Redesigning a nanobody against ATP synthase subunit F

The target is ATP synthase subunit F from Lactobacillales: MKQYFISDNVHSLTGMKLVGVDGVLIKDQDSFEEAFQAVLERNDIGVLMISPKLIADHQDLVDEVRFNRSTPLIVEMLGPNEYASEQSSIADTIQRAIGISI

The starting nanobody, numbered sequentially along its chain, is: QWQLVESGGGLVQAGGSLRLSCTASGFTFSNLVFGWYRQTAGNEREWVAFIFRGGTTDYADSVKGRFTISRDNAKNTVYLQMNSLKPEDTAVYYCATFTYEGGRLRSYWGQGTPVTVSS

In silico complex, binder last:
């Protein structure tokens, strides 16, 4: 099972590719929903990371997949500075933003 | 109705090349994401490559550097150029596209074109 990142931010995507996580950049002309379905049809993705804005803009669709499929595990991808030495407080802030409690 | 028709498959020696085509009809081609997938008997379908509306492409690790996906919006056609073919590339190759309409995700598949790579 592989990891994959759907991103609207070229810097976050480049950073994840440097550590071995493949992904796609969603430009203004691309549809998130169609890209999301294309990735879901891969069958080899165990963890699907998605940028915060894309999740926020498509929450109902993402939640439908989260609750109705065992794979992939869908997670919100934080920027590089969110997992620095203050990771616990940043994680709490982000979990509240996406509606997940500790 | 969407229709996807693959062509260009066949028998080729290892190290050779093939170009697959997928012609799409009955819609606005330039707005669609396309993918190539492949399947061997008894196995699940394996992803090969994507091409997005804006021209961004992505590839499975097993084909990076050897395969190139491209699109020609004027001909409503997606291509898969397969170079440096290996016996493990032997499969039925499927073209696919995806839509989101009326709050529903849908996947559309061609019938496939067989590719055999002999040693």
């Amino acid at each position: 099972m592989k990891q994959y990142f759907i991103s609207d931010n070229v810097h976050s995507l480049t950073g994840m590719k440097l550590v071995g996580v493949d992904g796609v950049l969603i430009k203004d002309q691309d549809s998130f929903e169609e890209a999301f379905q294309a990735v879901l049809e891969r069958n080899d993705i165990g963890v699907l990371m998605i940028s915060p804005k894309l999740i926020a803009d498509h929450q109902d669709l993402v939640d439908e997949v989260r609750f109705n499929r065992s794979t992939p595990l869908i997670v919100e991808m934080l920027g590089p500075n969110e997992y620095a030495s203050e990771q616990s407080s940043i994680a709490d802030t982000i979990q509240r933003a996406i509606g997940i409690s500790i | 109705q969407w229709q996807l028709v693959e062509s260009g498959g066949g028998l080729v020696q290892a190290g050779g090349s093939l170009r697959l085509s997928c012609t799409a009809s009955g819609f606005t081609f330039s707005n669609l994401v396309f993918g190539w997938y492949r399947q061997t008997a008894g196995n699940e379908r394996e992803w090969v490559a994507f091409i997005f509306r804006g021209g961004t492409t992505d590839y499975a690790d097993s084909v990076k550097g050897r395969f190139t996906i491209s699109r020609d919006n004027a001909k409503n056609t997606v291509y898969l150029q397969m170079n440096s073919l290996k016996p493990e590339d032997t499969a039925v190759y499927y073209c696919a596209t995806f839509t989101y309409e009326g709050g529903r995700l849908r996947s559309y598949w061609g019938q496939g074109t067989p590719v055999t790579v002999s040693s």

Every structure and binding outcome here is a computed prediction rather than a measurement.

Problem: Binder Phe52, in CDR2, rests against target Val24 and Ala35. Would you expect p.Phe52Leu to loosen the binder's hold?

Solution: No, the predicted hold tightens greatly, and this candidate becomes the reference, the design to build on and beat. Leucine keeps target Ala35 and meets Asp30, so a smaller hydrophobic group may fit better between loop and helix.

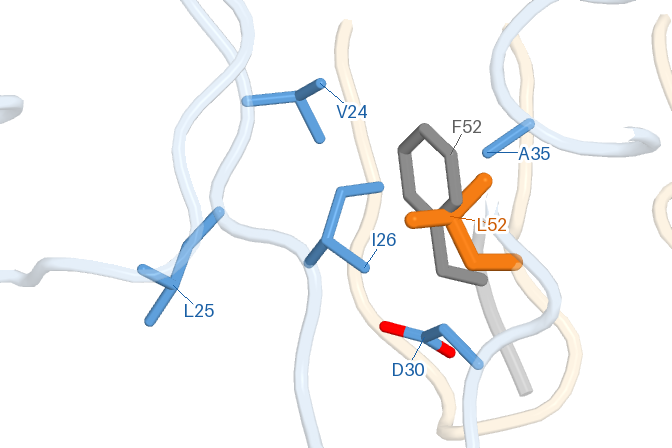
The p.Phe52Leu site, with the old side chain gray, the new one orange, and target residues including Val24, Asp30 and Ala35 blue. Here and below, any dashes link polar atoms that lie close in one sampled model; the discussion ignores those that don't recur across predictions.

Problem: Binder Phe50 touches target Val24, Ala38 and Val39; Leu52 touches Asp30 and Ala35; Thr56 grazes the Val24 strand; and Tyr100 meets Glu33 and Leu61. Assume p.Phe50Tyr, p.Leu52Ile, p.Thr56Ala and p.Tyr100Ala are introduced. Is binding predicted to drop?

Solution: Yes, it is predicted to drop sharply. No reliable bound arrangement emerges, and no single substitution can be blamed.

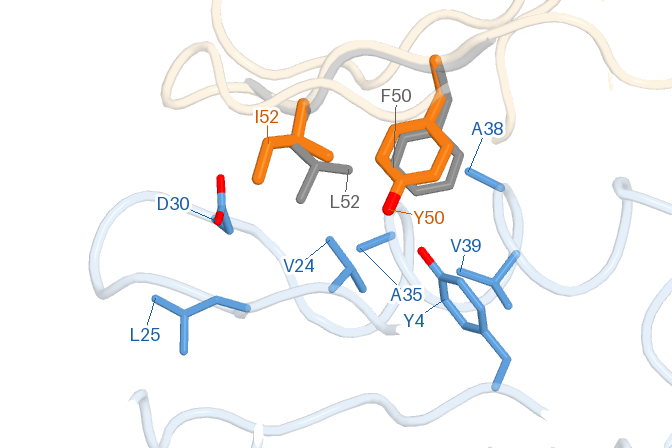
Substitutions p.Phe50Tyr and p.Leu52Ile, overlaid on the reference pose near target Val24, Ala35 and Ala38.

Problem: Binder Arg53, in CDR2, lies along target Gln29, Asp30 and Ser31 and forms a salt bridge with Glu34. Could p.Arg53His cost some grip?

Solution: Yes, the modelled grip loosens. Histidine retains only target Ser31, probably lacking the reach and charge to pair with Glu34.

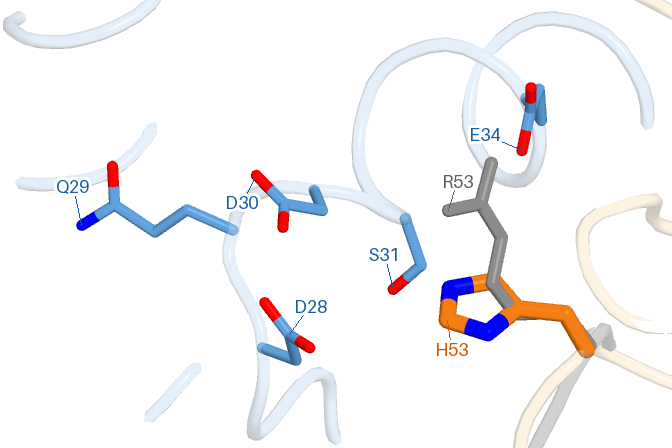
The p.Arg53His site with target Gln29, Asp30, Ser31 and Glu34.

Problem: Binder Tyr100, in CDR3, spans target Glu33 and Leu61. Would you expect p.Tyr100His to loosen the hold?

Solution: Yes, the predicted hold loosens greatly. Histidine keeps target Glu33 but loses Leu61, suggesting that its smaller, more polar ring cannot cover both.

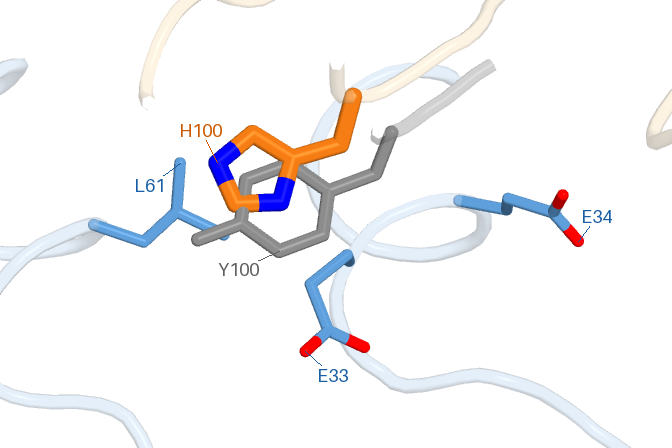
The p.Tyr100His site with target Glu33, Glu34 and Leu61.

Problem: Binder Leu105, in CDR3, leans on target Gln37 and Leu61. Assume p.Leu105Thr is introduced. Is binding predicted to drop?

Solution: Yes, it is predicted to drop. Threonine hydrogen-bonds to target Gln37, but binder Ser107 loses its own bond there. That exchange apparently cannot repay the lost hydrophobic contact with target Leu61.

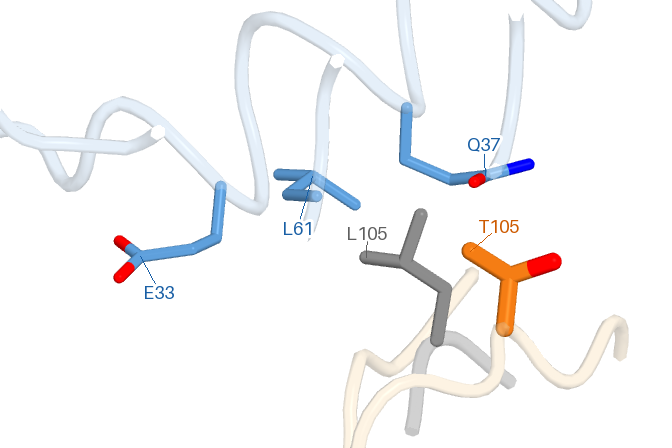
The p.Leu105Thr site with target Glu33, Gln37 and Leu61.

Problem: Binder Asn31 and Thr56 only brush the target, while Phe98 covers target Gln37, Ala38 and Glu41, and Leu105 meets Gln37 and Leu61. Could p.Asn31Gly, p.Thr56Tyr, p.Phe98Arg and p.Leu105Asp together cost some grip?

Solution: Yes, the computed grip loosens severely, leaving no dependable model of the complex. Placing charges at hydrophobic contact positions is a plausible cause, though not an isolated one.

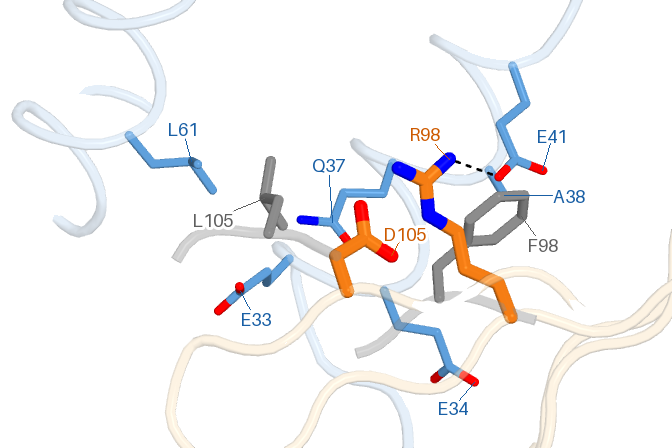
Substitutions p.Phe98Arg and p.Leu105Asp with target Gln37, Ala38, Glu41 and Leu61.

Problem: Binder Leu32, in CDR1, makes no lasting contact with the target. Would you expect p.Leu32Arg to loosen the hold?

Solution: No, the predicted hold tightens, and this candidate becomes the reference. Arginine forms a salt bridge with target Glu34, which also gains a hydrogen bond from the backbone of binder Val33. A long, positive side chain seems to suit this acidic helix.

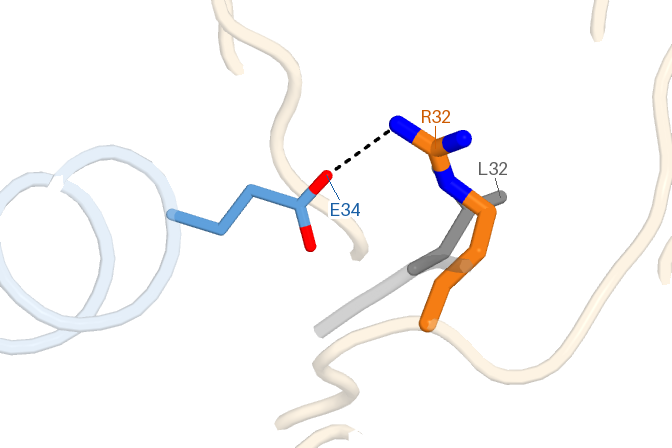
The p.Leu32Arg site with target Glu34.

Problem: Binder Arg32 pairs with target Glu34; Leu52 touches Val24, Asp30 and Ala35; Phe98 lies along the Glu34 helix; and Arg106 grazes Gln37. Assume p.Arg32Leu, p.Leu52Phe, p.Phe98Tyr and p.Arg106Tyr are introduced. Is binding predicted to drop?

Solution: Yes, it is predicted to drop steeply. Position 32 loses its salt bridge, and positions 52 and 98 lose target Asp30 and Glu34, respectively. Undoing both earlier gains probably matters, but the effects cannot be separated.

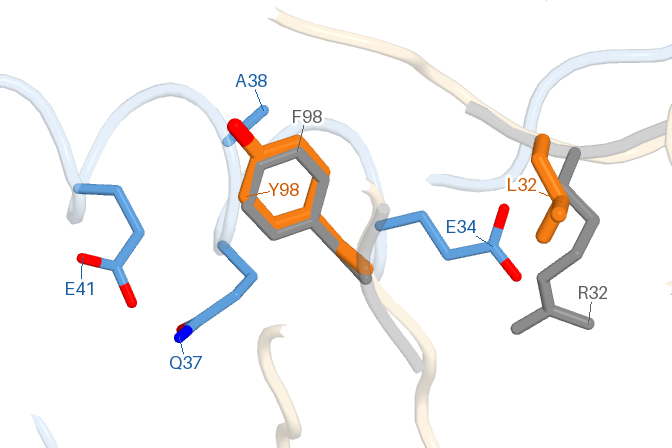
Substitutions p.Phe98Tyr and p.Arg32Leu with target Glu34, Gln37, Ala38 and Glu41.

Problem: Binder Phe50, in CDR2, sits against target Tyr4 and Val24. Could p.Phe50Arg cost some grip?

Solution: Yes, the modelled grip loosens greatly, and the binder cannot be placed reliably. This largely nonpolar patch of strands probably accommodates a charge poorly.

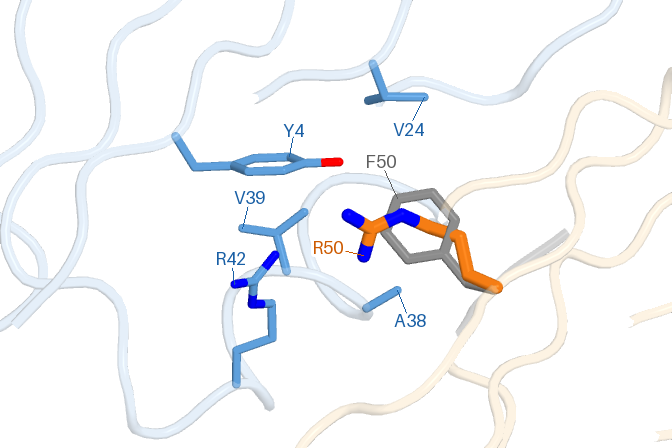
Substitution p.Phe50Arg, overlaid on the reference pose near target Tyr4, Val24 and Arg42.

Problem: Binder Arg53 touches target Asp30 and Ser31, and now shares Glu34 with binder Arg32. Would you expect p.Arg53His to loosen the hold in this setting?

Solution: Yes, the predicted hold loosens. Histidine merely skims target Gln29 and Asp30, suggesting that binder Arg32 cannot stand in for the missing arginine.

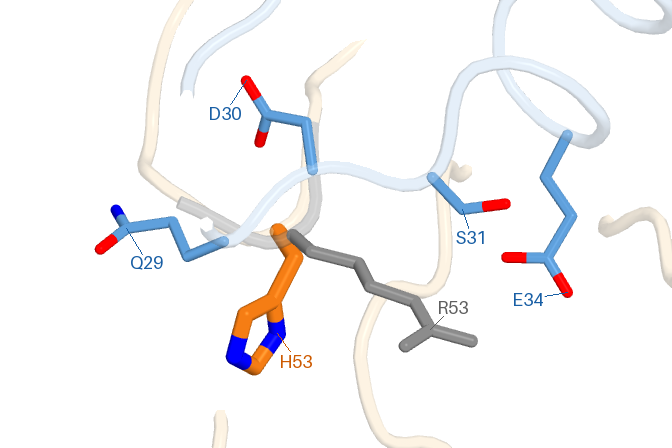
The p.Arg53His site with target Gln29, Asp30, Ser31 and Glu34.

Problem: Binder Tyr100 still spans target Glu33 and Leu61. Assume p.Tyr100Asn is introduced. Is binding predicted to drop?

Solution: Yes, it is predicted to drop. Asparagine keeps target Glu33 but seems too short for Leu61. The contacts do not clearly explain why it costs less than histidine.

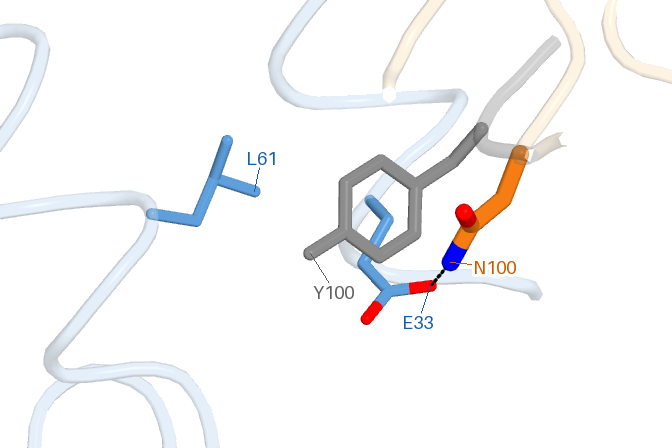
The p.Tyr100Asn site with target Glu33 and Leu61.

Problem: Could p.Tyr100Arg, replacing the same binder ring on target Glu33 and Leu61, cost some grip?

Solution: Yes, the computed grip loosens greatly. Arginine keeps target Leu61 and forms a salt bridge with Glu64, but leaves Glu33, while binder Leu52, Arg53 and Phe98 each lose packing. The new charge pair apparently cannot offset a poorer fit.

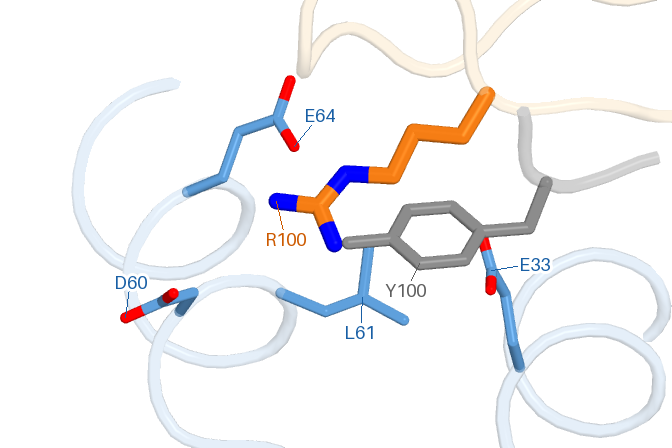
The p.Tyr100Arg site with target Glu33, Leu61 and Glu64.

Problem: Binder Arg32 and Val33 hold target Glu34, Phe50 meets Tyr4 and Val24, and Ser107 hydrogen-bonds to Gln37 and Glu41. Would you expect p.Arg32Gly, p.Val33Ile, p.Phe50Trp and p.Ser107Asp to loosen the hold?

Solution: Yes, the predicted hold loosens drastically, with no trustworthy placement. Removing a salt bridge, enlarging a ring and putting an acid beside target Glu41 could each contribute.

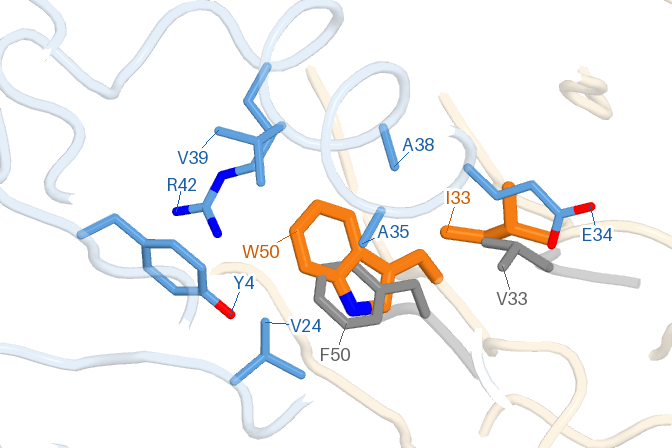
Substitutions p.Phe50Trp and p.Val33Ile with target Tyr4, Val24, Glu34 and Ala38.

Problem: Binder Gly54, in CDR2, hydrogen-bonds through its backbone to target Asp30. Assume p.Gly54Lys is introduced. Is binding predicted to drop?

Solution: Yes, it is predicted to drop sharply. Lysine meets target Gln29, but the backbone bond disappears, as do the bonds from binder Arg32 and Val33 to target Glu34. Its bulk may shift the binder.

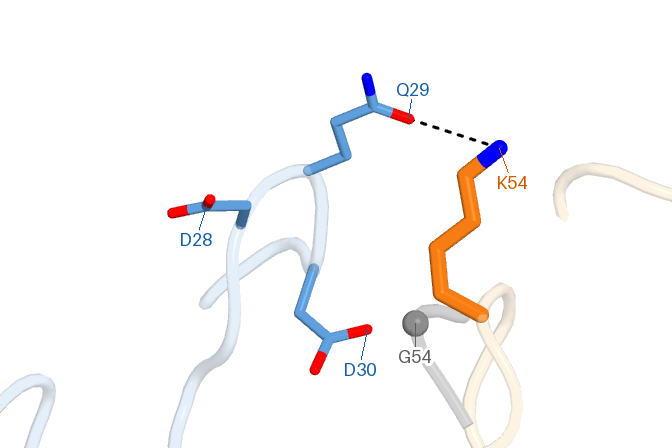
The p.Gly54Lys site with target Asp28, Gln29 and Asp30.

Problem: Could p.Gly54Asp, at that same backbone link to target Asp30, cost some grip?

Solution: Yes, the modelled grip loosens greatly. Aspartate pairs with target Lys27, but the Asp30 bond and binder Arg32's salt bridge are lost. Preserving that network seems to matter more than adding either charge.

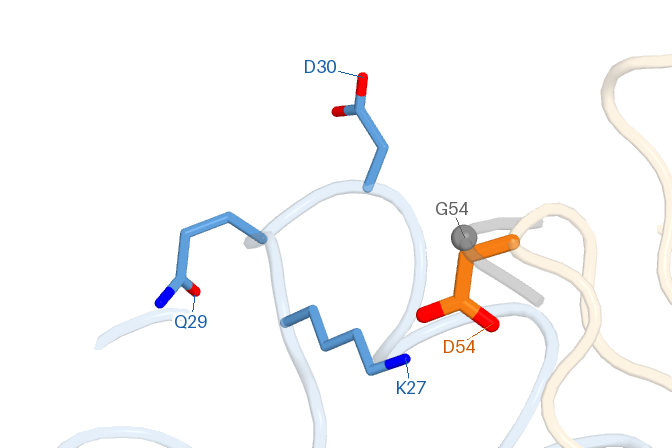
The p.Gly54Asp site with target Lys27, Gln29 and Asp30.

Problem: Binder Asp58, in CDR2, hydrogen-bonds to target Tyr4. Would you expect p.Asp58Leu to loosen the hold?

Solution: Yes, the predicted hold loosens severely, and no convincing complex emerges. Leucine's side chain cannot accept a hydrogen bond, so a polar anchor is probably lost.

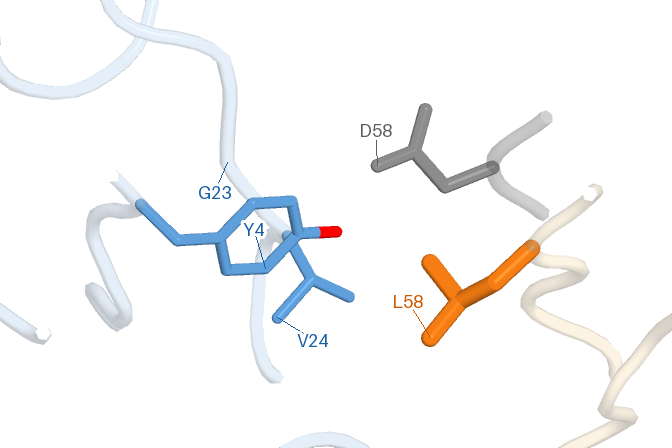
The p.Asp58Leu site with target Tyr4, Gly23 and Val24.

Problem: Binder Phe98, in CDR3, covers target Glu34, Gln37, Ala38 and Glu41. Assume p.Phe98Trp is introduced. Is binding predicted to drop?

Solution: Yes, it is predicted to drop steeply. Tryptophan keeps only target Glu41, and binder Arg32, Val33 and Tyr37 lose their bonds to the same helix. The larger ring probably does not fit.

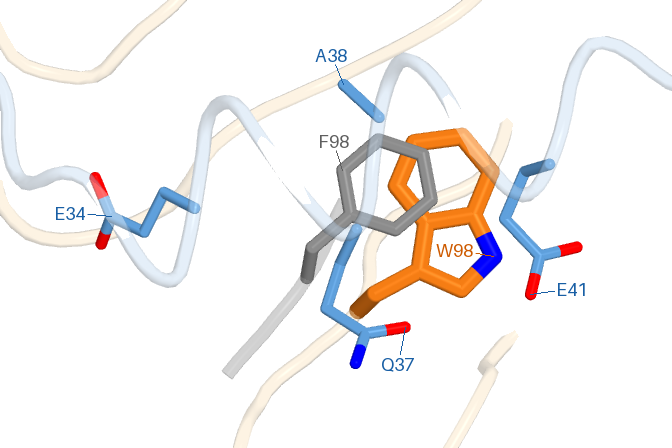
The p.Phe98Trp site with target Glu34, Gln37, Ala38 and Glu41.

Problem: Binder Gly54 bonds to target Asp30; Thr56 brushes Val24, Leu25 and Lys27; Phe98 covers the Glu34 helix; and Gly103 grazes Glu64. Could p.Gly54Ser, p.Thr56Ile, p.Phe98Tyr and p.Gly103Asn cost some grip?

Solution: No, the predicted grip tightens, and all four enter the reference. Serine keeps the backbone bond to target Asp30, adds a side-chain bond to it, and touches Lys27 and Gln29. Isoleucine settles against target Leu25 and Lys27, tyrosine stays on the helix but releases Glu41, and asparagine remains peripheral. The fuller CDR2 contact may explain the gain, though no substitution earns credit alone.

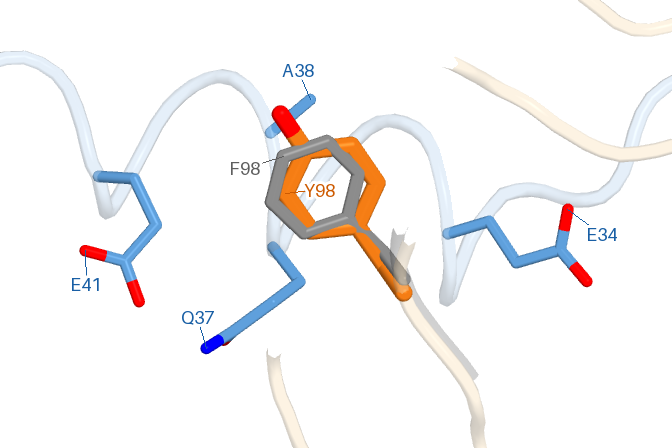
The p.Phe98Tyr site with target Glu34, Gln37, Ala38 and Glu41.

Problem: Binder Arg106, in CDR3, only skims target Gln37. Would you expect p.Arg106Lys to loosen the hold?

Solution: No, the predicted hold is essentially unchanged, and the reference stays. Lysine keeps the charge and the glancing contact, so the target probably sees little difference.

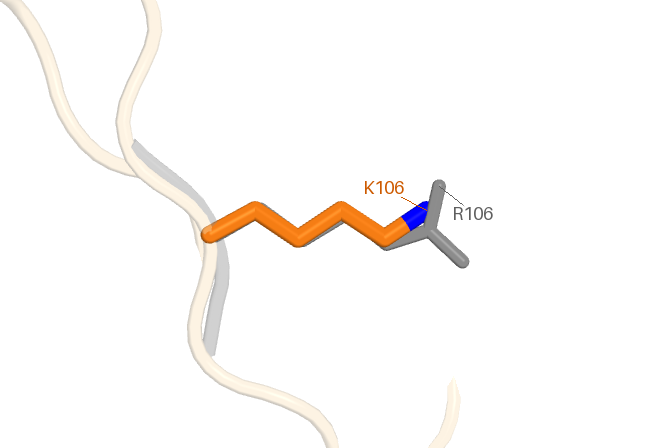
The p.Arg106Lys site, with no target residue close enough to draw.

The best design carries p.Leu32Arg, p.Phe52Leu, p.Gly54Ser, p.Thr56Ile, p.Phe98Tyr and p.Gly103Asn, and is predicted to bind far better than the start: QWQLVESGGGLVQAGGSLRLSCTASGFTFSNRVFGWYRQTAGNEREWVAFILRSGITDYADSVKGRFTISRDNAKNTVYLQMNSLKPEDTAVYYCATYTYEGNRLRSYWGQGTPVTVSS

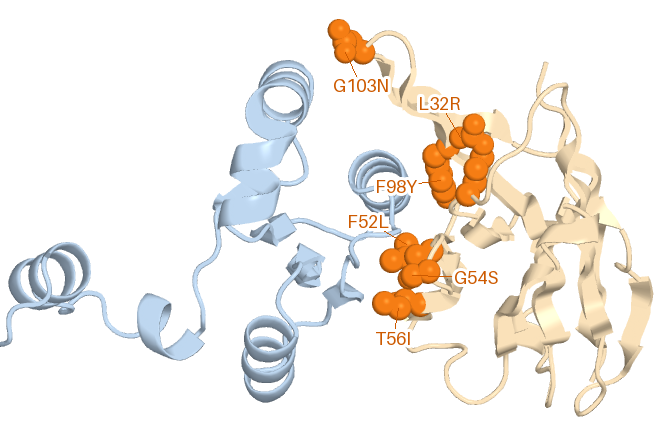
The final complex, with the target pale blue, the binder pale orange and the substituted side chains as orange spheres.

The predictions favor a binder that holds the target's acidic helix, from Glu33 to Glu41, together with the neighboring loop and strands. Along the helix, they favor arginines at binder positions 32 and 53 for target Glu34, and phenylalanine or tyrosine at 98. Binder Tyr100 and Leu105 extend the packing to target Leu61, while binder Ser107 and framework Tyr37 supply hydrogen bonds.

In the binder's CDR2, they favor phenylalanine at 50, leucine at 52, aspartate at 58 for target Tyr4, and a small, neutral residue at 54 that preserves the bond to target Asp30. Isoleucine at 56 may add useful packing. They disfavor charge at binder position 54, arginine at 50 or 100, tryptophan at 98, and smaller polar replacements at 100 or 105. A new salt bridge is predicted to help when it reinforces the surrounding contacts, but not when it displaces the ones that carry the interface.